# Nanobody mutations at the surface of a Bryobacterales copper chaperone

An arginine on a β-strand was the most distinctive residue of the site studied on this copper chaperone from Bryobacterales. It lay among leucines, beside a helical surface with an acidic end. The binder was a 121-residue nanobody, and the target sequence may represent a single domain of the protein.

Target sequence: MSKTEMRLELLRPLDEVLAARMVRAHSIYGLLRLAPEASGQALRVTFDATRLTEQDVVSALRRAGLPVSLPRPSAVPNPA

Starting nanobody: QVQLVESGGGLVQAGDSLRLSCAASGLIFFAYTMGWFRQAPGREREFVASISVTGTTRYGTDSVKGRFAISRDNAKNTMYLQMNSLKPEDTAVYYCAAIEVLTIGGEYDYWGQGTQVTVSS

Here is the predicted structure of the unmutated complex.
């Protein structure tokens, strides 16, 4: 098992509806911990990197109804 | 800083009722499962009750389930334990605890200082 932590941004602030959806994540194989940041703007995720990639984690949490995305690297302003 | 502060303990007689409160700060309260534990002198800490983010309740024993009711008020960042038909065997220090939605192993992350409940016969 290779524990990996990552930060996922929420596309909207955490509320009671989204917190209830976090319960659905309990059944995701390889997901070890899911914790809200105090700001309510992000989730901190611990997962088994021998079983899941970062993209697998994002996809699984989205299927559970959580509007997460990887933090963007520095954005380059580019129309298009 | 997460703080959990219990209140409402005291000395009561068998058959009485008592309501414990746990005031929480420094966490996003509605995103935590909250629980009550108790410890009598010379005994291991035991699970009393929990309430999930969706309001699902669980109780440690059938004796507690019929007499105790856990609840939460997310607007006030407060959890309650209503204790009815108290018995001398309920005498213990009662602890409030909080756990993140998903934690493998099931251990509570944050704990209060405890409030004493004493039930005389």
């Amino acid at each position: 098992m290779s524990k990996t932590e990552m930060r996922l941004e929420l596309l909207r602030p955490l509320d009671e509806v989204l917190a209830a959806r976090m319960v659905r994540a309990h059944s995701i194989y390889g997901l070890l911990r899911l914790a809200p940041e105090a700001s309510g703007q992000a989730l901190r995720v611990t997962f088994d990197a021998t079983r899941l990639t970062e993209q697998d984690v994002v996809s699984a949490l989205r299927r559970a109804g959580l509007p997460v995305s990887l933090p963007r690297p520095s954005a380059v302003p580019n129309p298009a | 800083q997460v703080q959990l502060v219990e209140s409402g303990g005291g000395l009561v007689q068998a058959g009485d009722s008592l309501r414990l409160s746990c005031a929480a700060s420094g966490l996003i309260f509605f995103a935590y499962t909250m629980g009550w534990f108790r410890q009598a002198p010379g005994r291991e800490r035991e699970f009393v009750a929990s309430i999930s983010v969706t309001g699902t309740t669980r109780y440690g024993t059938d004796s507690v389930k019929g007499r105790f009711a856990i609840s939460r008020d997310n607007a006030k960042n407060t959890m309650y334990l209503q204790m009815n038909s108290l018995k001398p065997e309920d005498t213990a220090v009662y602890y409030c605890a909080a756990i993140e939605v998903l934690t493998i192993g099931g251990e509570y992350d944050y704990w209060g200082q405890g409030t004493q409940v004493t039930v005389s016969s």

All structures and binding outcomes were computed, and none was measured. Residues were numbered sequentially along each chain, without an antibody numbering scheme.

In the starting model, the nanobody's CDR1 loop lay against target Leu14, the helix around Ala19, and Ala38. CDR3 ran along the target strand from Leu32 to Ala35. Each variant was made from, and compared with, the best design so far, called the incumbent. All mutations were in the nanobody.

## 1. I28L/V101S

Ile28 in CDR1 rested on target Leu14 and Ala38, and Val101 in CDR3 on target Met22 and Val23. Predicted binding was essentially unchanged, so the starting design remained the incumbent. Leu28 exchanged target Leu14 for Pro36, while Ser101 only grazed the helix. The binder's Leu102 gained target Met22 but lost Leu31 and Arg33, suggesting that modest repacking could absorb a smaller residue at 101.

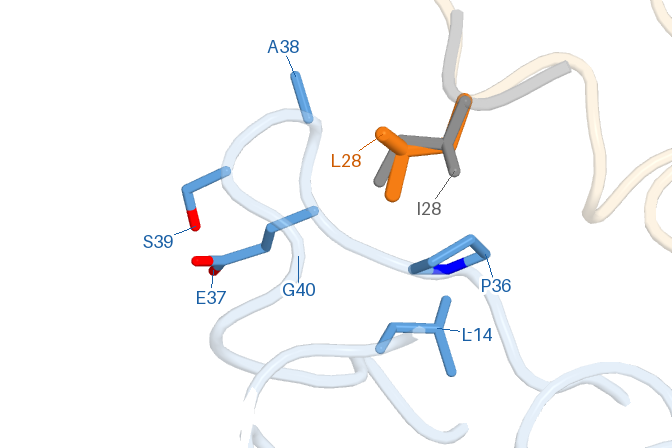
I28L near target Leu14, Pro36 and Ala38, with the old side chain gray, the new one orange and target residues blue. These views use one predicted model apiece and draw its polar contacts as dashes; the text counts only contacts that most of the models share.

## 2. F30L/V101P

Phe30 in CDR1 covered target Leu14, Asp15, Glu16 and Ala19, and Val101 lay on the helix at target Met22 and Val23. The calculation disfavored this variant and gave no reliable binding geometry. Leucine offers less flat surface than phenylalanine, and proline constrains the backbone; either could have been responsible.

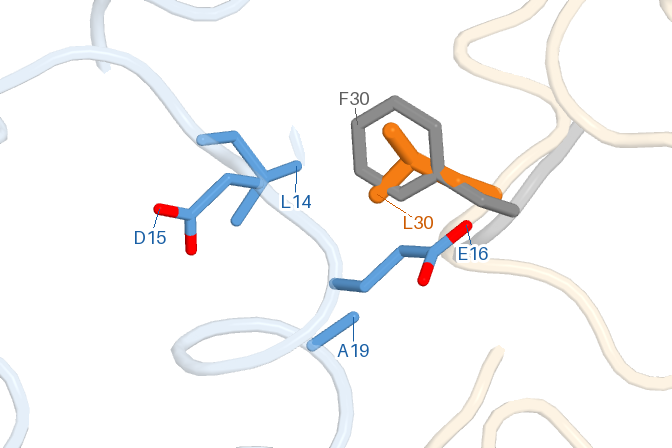
F30L beside target Leu14, Asp15, Glu16 and Ala19.

## 3. I28F/F30K

These mutations replaced the two CDR1 residues that shared target Leu14, Ile28 and Phe30. Binding was predicted to weaken, and the nanobody could not be placed with confidence. Lysine might seem suited to target Asp15 and Glu16, but any attraction may not have compensated for the lost ring. The extra bulk at 28 was another possible cause.

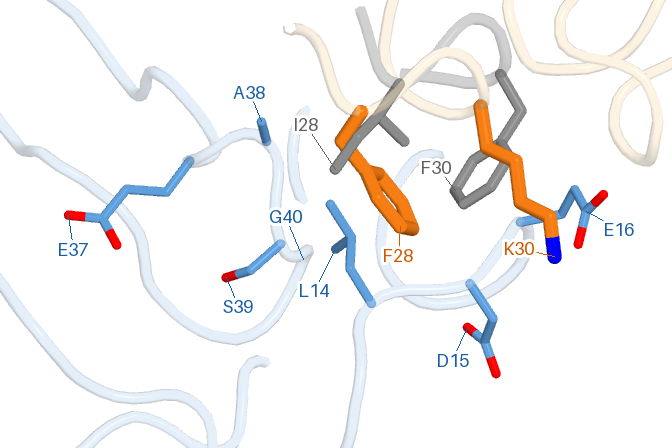
I28F/F30K with target Leu14 to Glu16 and Glu37 to Gly40.

## 4. V101F/D109E

Val101 contacted target Met22 and Val23, while Asp109 in CDR3 formed a salt bridge with target Arg33. The pair was disfavored by the calculation, and the modelled complex was uncertain. Because glutamate preserved the charge at 109, crowding of the helix by phenylalanine seemed the likelier cause, although it was not tested alone.

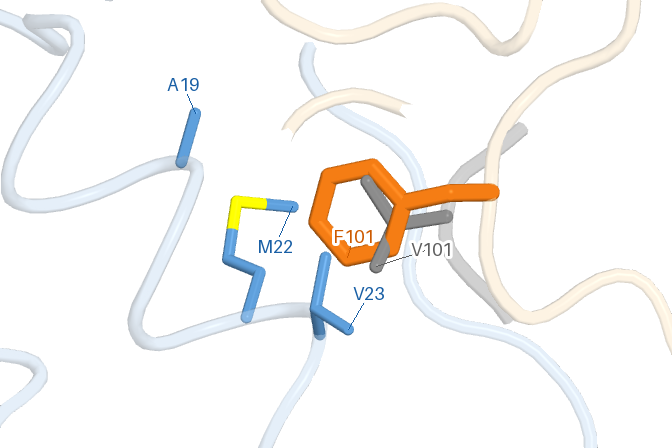
V101F beside target Ala19, Met22 and Val23.

## 5. V101I/T103V

Val101 again started against the target helix, and Thr103 in CDR3 made only marginal contact with target Leu32 and Arg33. The calculation rated this variant about level with the incumbent, which was retained. Ile101 kept the helix contacts and formed a backbone hydrogen bond with target Leu34. Val103 met target His26, Leu31 and Leu32, bonding to the Leu32 backbone. These added contacts brought no clear predicted benefit.

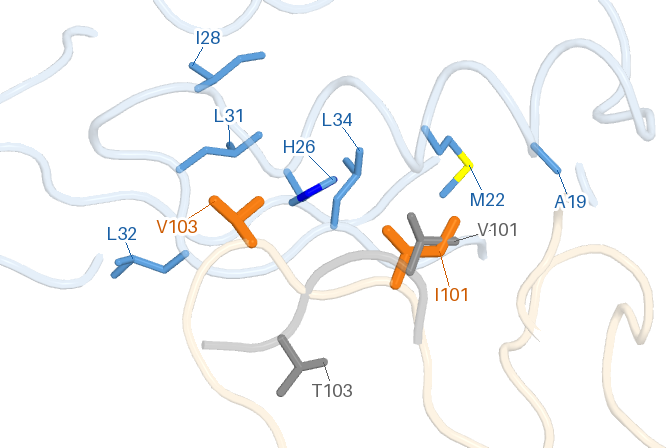
V101I/T103V among target residues including Met22, His26, Leu31, Leu32 and Leu34.

## 6. I99M/E100D

Ile99 in CDR3 had no persistent target contact, whereas Glu100 formed a salt bridge with target Arg33 and lay against Ala35. The mutations were predicted to strengthen binding, and the variant became the incumbent.

Asp100 kept both interactions, and Met99 stayed clear of the target. Elsewhere, the binder's Val53 settled onto target Ala19 and Val23, and its Ile28 reached target Gly40. Leu102 lost its packing against target Leu34 but kept their backbone hydrogen bond. A small shift in the nanobody's seating may have explained the gain, which could not be assigned to either mutation.

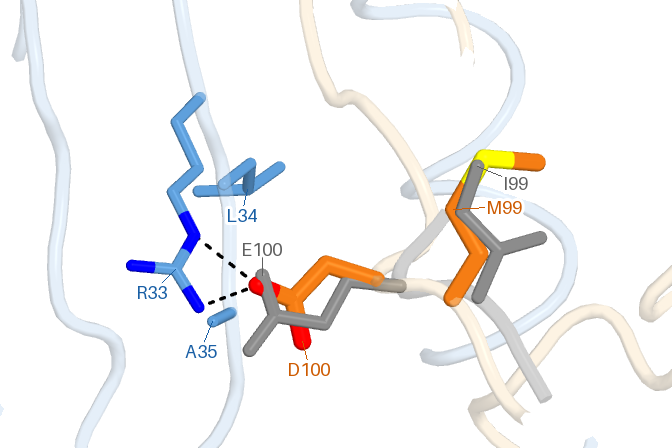
I99M/E100D near target Arg33, Leu34 and Ala35.

## 7. D100W/L102G

Asp100 paired with target Arg33. Leu102 in CDR3 sat between the target's helix (Ala25, His26) and Leu31 to Arg33, with its backbone bonded to Leu34. Weaker binding was predicted, with no dependable model of the complex. The variant removed both a complementary charge and a central hydrophobic side chain, and either loss could have unsettled CDR3.

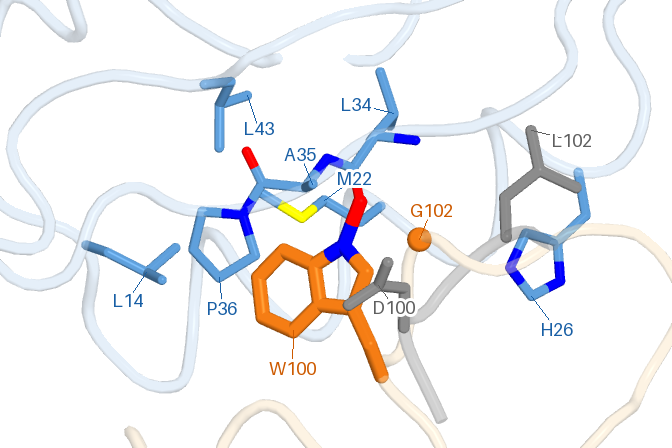
D100W/L102G near target Met22, His26 and Leu34 to Pro36.

## 8. D100E/T103R

Asp100, the partner of target Arg33, reverted to glutamate, and arginine replaced Thr103, which only brushed target Leu32 and Arg33. The calculation strongly favored this variant. It became the incumbent, carrying I99M/T103R relative to the start.

Glu100 maintained the salt bridge, Leu102 regained its packing against target Leu34, and Val53 loosened from the helix. Arg103 lay against target Arg33 despite their like charges. Arginines can stack when a nearby carboxylate offsets the repulsion, as Glu100 may have done here, but the contacts did not readily explain so large a gain.

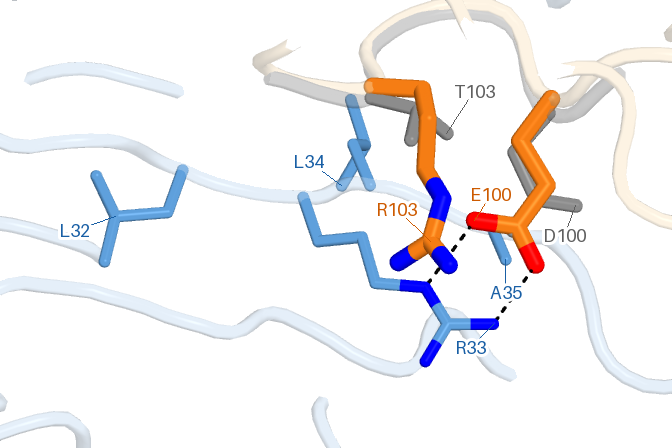
D100E/T103R along target Leu32 to Ala35.

## 9. F30R/Y32V

Phe30 covered target Leu14 to Glu16 and Ala19, and Tyr32, also in CDR1, rested on target Pro36. Predicted binding weakened sharply, and no trustworthy arrangement emerged. The loss of both rings probably deprived CDR1 of broad packing surfaces. As in variant 3, a design with a positive charge at 30 fared poorly despite the neighboring acids.

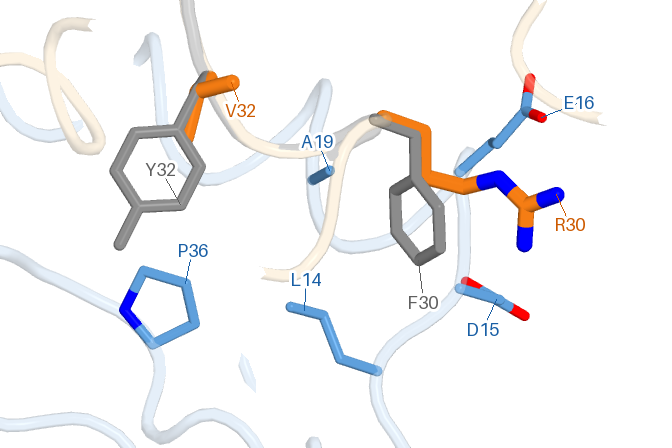
F30R/Y32V laid onto the earlier design's pose, with target Leu14 to Glu16, Ala19 and Pro36.

## 10. G26E/A31V

In CDR1, Gly26 lay at the edge of target Ala38, and Ala31 lightly touched target Leu14, Ala19 and Pro36. This combination was strongly disfavored by the calculation, which left its placement unresolved. Light contact need not imply spare room: valine may have crowded position 31, or the loop may have needed glycine's backbone freedom at 26.

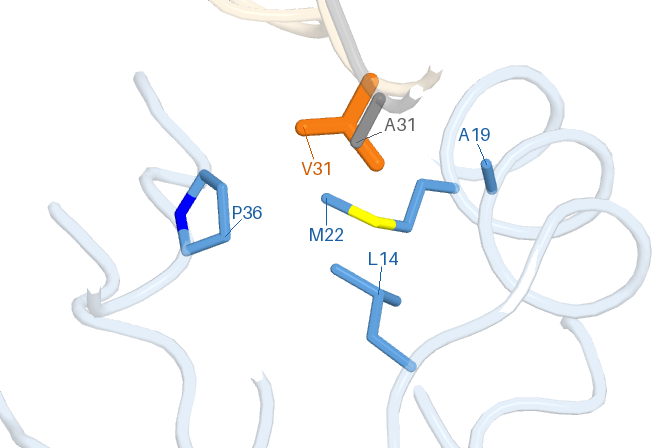
A31V among target Leu14, Ala19, Met22 and Pro36.

## 11. F30Y/L102E

Phe30 lay over target Leu14 and Ala19, and Leu102 contacted target Ala25, His26 and Leu31 to Leu34. The pair was predicted to weaken binding greatly, and the complex was poorly defined. Burying glutamate among leucines would be costly even with target Arg33 nearby. That likely penalty left open whether tyrosine alone would be tolerated at 30.

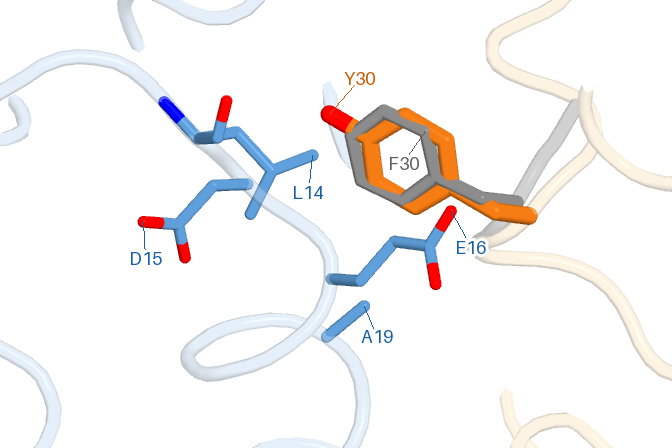
F30Y beside target Leu14 to Glu16 and Ala19.

## 12. Y32F/V53L

Tyr32 rested on target Pro36, and Val53 in CDR2 skimmed target Ala19, Ala20 and Val23. The calculation placed this variant far below the incumbent. Yet Phe32 still met target Pro36, and Leu53 made fuller contact with target Ala19 and Val23. The contacts did not explain the decline; the lost hydroxyl or extra bulk against the helix may have contributed.

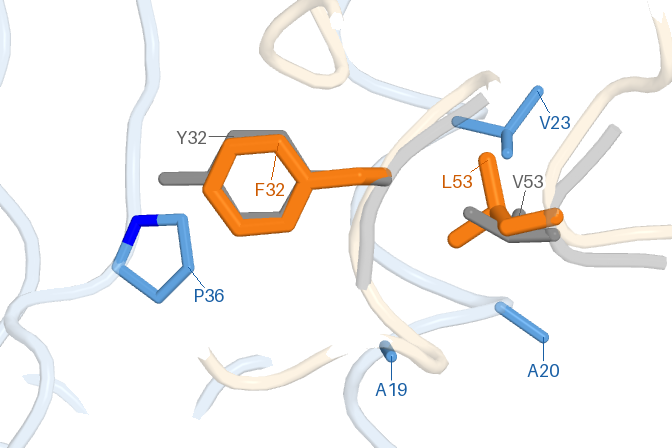
Y32F/V53L with target Ala19, Ala20, Val23 and Pro36.

## 13. A31Y/L102T

Ala31 lay near target Leu14, Ala19 and Pro36, while Leu102 spanned the target's helix and strand. Binding was predicted to be much weaker, and no convincing complex was obtained. Tyrosine may have overfilled the space at 31, consistent with variant 10. The shorter, more polar threonine may also have left the leucine's site underfilled.

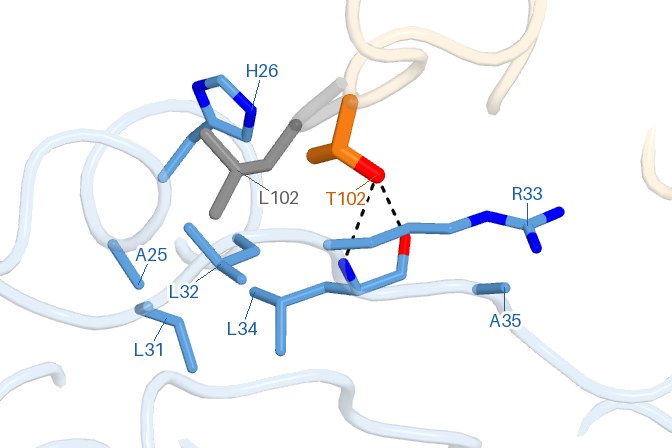
L102T with target Ala25, His26 and Leu31 to Ala35.

## 14. F30L/L102Q

Phe30 and Leu102 held separate patches, around target Leu14 and Leu32 respectively. Replacing both was heavily disfavored by the calculation, and the binding mode was uncertain. Glutamine is close to leucine in size and uncharged, but its amide probably suited this largely nonpolar site poorly. The smaller residue at 30 could have added to the loss.

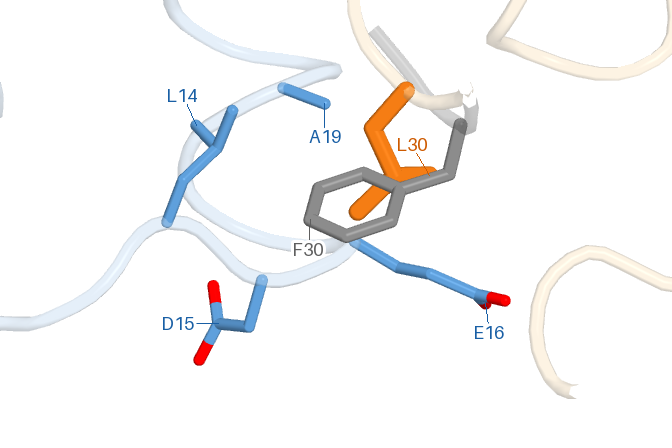
F30L against target Leu14 to Glu16 and Ala19.

## 15. F30L/L102W

Leucine again replaced Phe30 over target Leu14, while tryptophan replaced Leu102 between target His26 and Leu34. A large loss of binding was predicted, without a credible docked structure. Tryptophan is hydrophobic but may have been too large for the gap between helix and strand. F30L prevented a separate assessment.

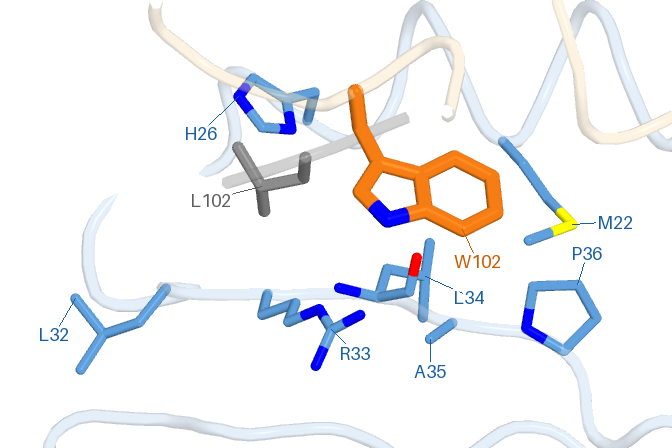
L102W near target Met22, His26 and Leu32 to Pro36.

## 16. A31R/V53W

Ala31 and Val53 both lay lightly against target Ala19, the former also near Pro36 and the latter near Val23. The calculation strongly disfavored their replacement and found no well-supported orientation. Two large side chains directed at the same stretch of helix probably obstructed close approach, consistent with the earlier enlargements at both positions.

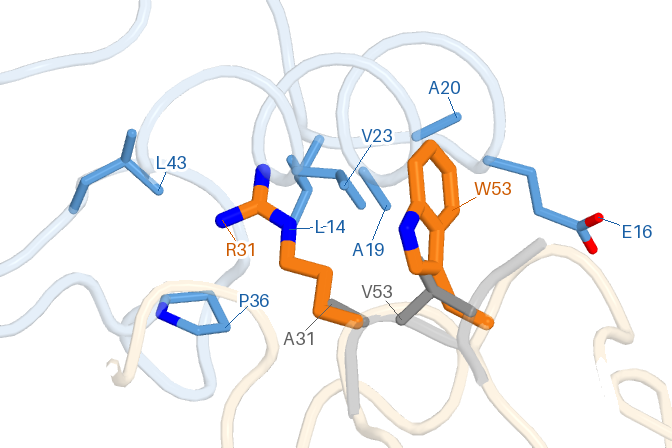
A31R/V53W laid onto the earlier design's pose, with target residues including Leu14, Ala19, Val23 and Pro36.

## 17. F30L/I104P

Phe30 reached from target Leu14 to Ala19, and Ile104 in CDR3 both rested on target Leu32 and hydrogen-bonded to its backbone. The mutations were predicted to weaken binding substantially.

Leu30 retained target Leu14 to Glu16 but no longer reached Ala19. Pro104 still touched target Leu32 but lost the hydrogen bond, as might be expected of a residue without a backbone NH. The bond from Leu102 to target Leu34 and the packing of Arg103 on target Arg33 also disappeared. A hydrogen bond gained between framework Asn74 and target Glu16 apparently did not offset the disrupted strand pairing and reduced helix coverage.

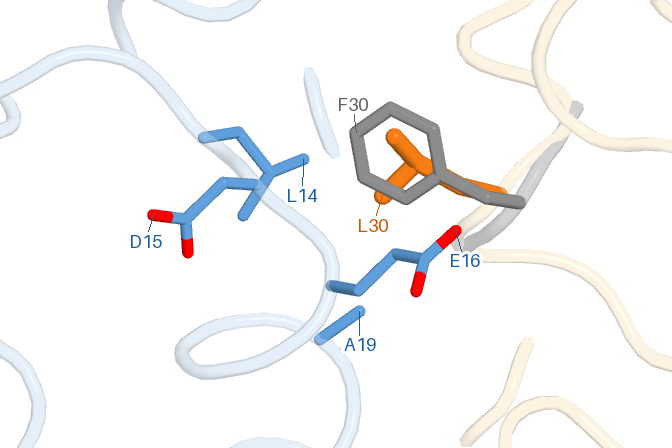
F30L with target Leu14, Asp15, Glu16 and Ala19.

## 18. G55R/D109L

Gly55 in CDR2 had no lasting target contact, and Asp109 was by then only marginally engaged with target Arg33. The calculation favored this variant, making it the incumbent.

Arg55 approached target Glu16 loosely, the binder's Asn74 packed against that glutamate, and Leu109 made no sustained target contact. A positive charge near the acidic end of the helix may have helped, although no salt bridge formed. The acid at 109 appeared dispensable in this background, but the two contributions were not separated.

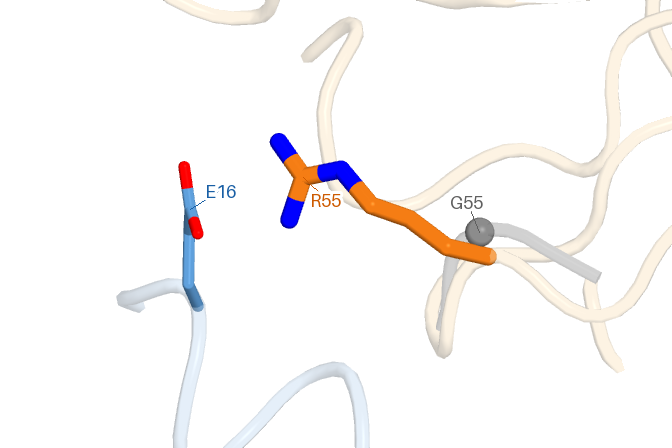
G55R near target Glu16.

## 19. F30L/V53L

Phe30 lay against target Leu14 to Glu16 and Ala19, with Val53 just touching target Ala19, Ala20 and Val23. Predicted binding fell steeply, and the nanobody's position was indeterminate. Both mutations had appeared only in disfavored variants. Reduced coverage at 30 and crowding at 53 may together have disturbed the fit around target Ala19.

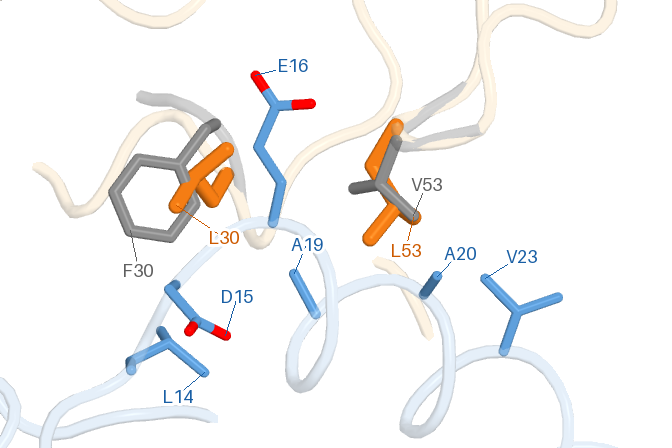
F30L/V53L with target Leu14 to Glu16, Ala19, Ala20 and Val23.

## Final design and requirements of the site

Variant 18 was the best overall, carrying G55R/I99M/T103R/D109L. Its interface was modelled with confidence, and it was predicted to bind far better than the starting design.

Final sequence: QVQLVESGGGLVQAGDSLRLSCAASGLIFFAYTMGWFRQAPGREREFVASISVTRTTRYGTDSVKGRFAISRDNAKNTMYLQMNSLKPEDTAVYYCAAMEVLRIGGEYLYWGQGTQVTVSS

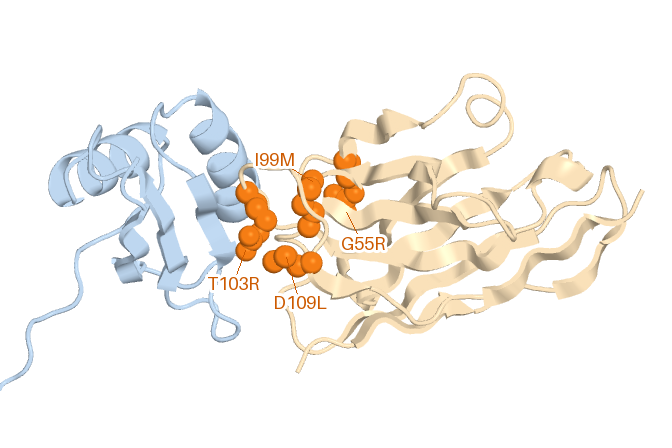
The final complex, with the target pale blue, the binder pale orange and side chains that differ from the start as orange spheres.

The predictions favored a conserved core with changes at its margins. In CDR3, that core comprised an acid at 100 for target Arg33, leucine at 102 between helix and strand, and backbone hydrogen bonds from 102 and 104 to target Leu34 and Leu32. Position 101 accepted serine, valine or isoleucine against the helix. CDR1 supplied an aliphatic residue at 28 near target Ala38, phenylalanine at 30 over target Leu14 and Ala19, and tyrosine at 32 on target Pro36. The binder's Thr54 and Asn74 completed the interface at target Ala20 and Glu16. Peripheral arginines at 55 and 103 accompanied predicted gains, as did Met99 and Leu109.

The calculations argued against replacing the binder's Phe30 or Leu102, enlarging Ala31 or Val53, placing a bulky ring at 101, or introducing proline at 101 or 104. Because mutations were always tested in pairs, these preferences remained inferences, best supported where they recurred.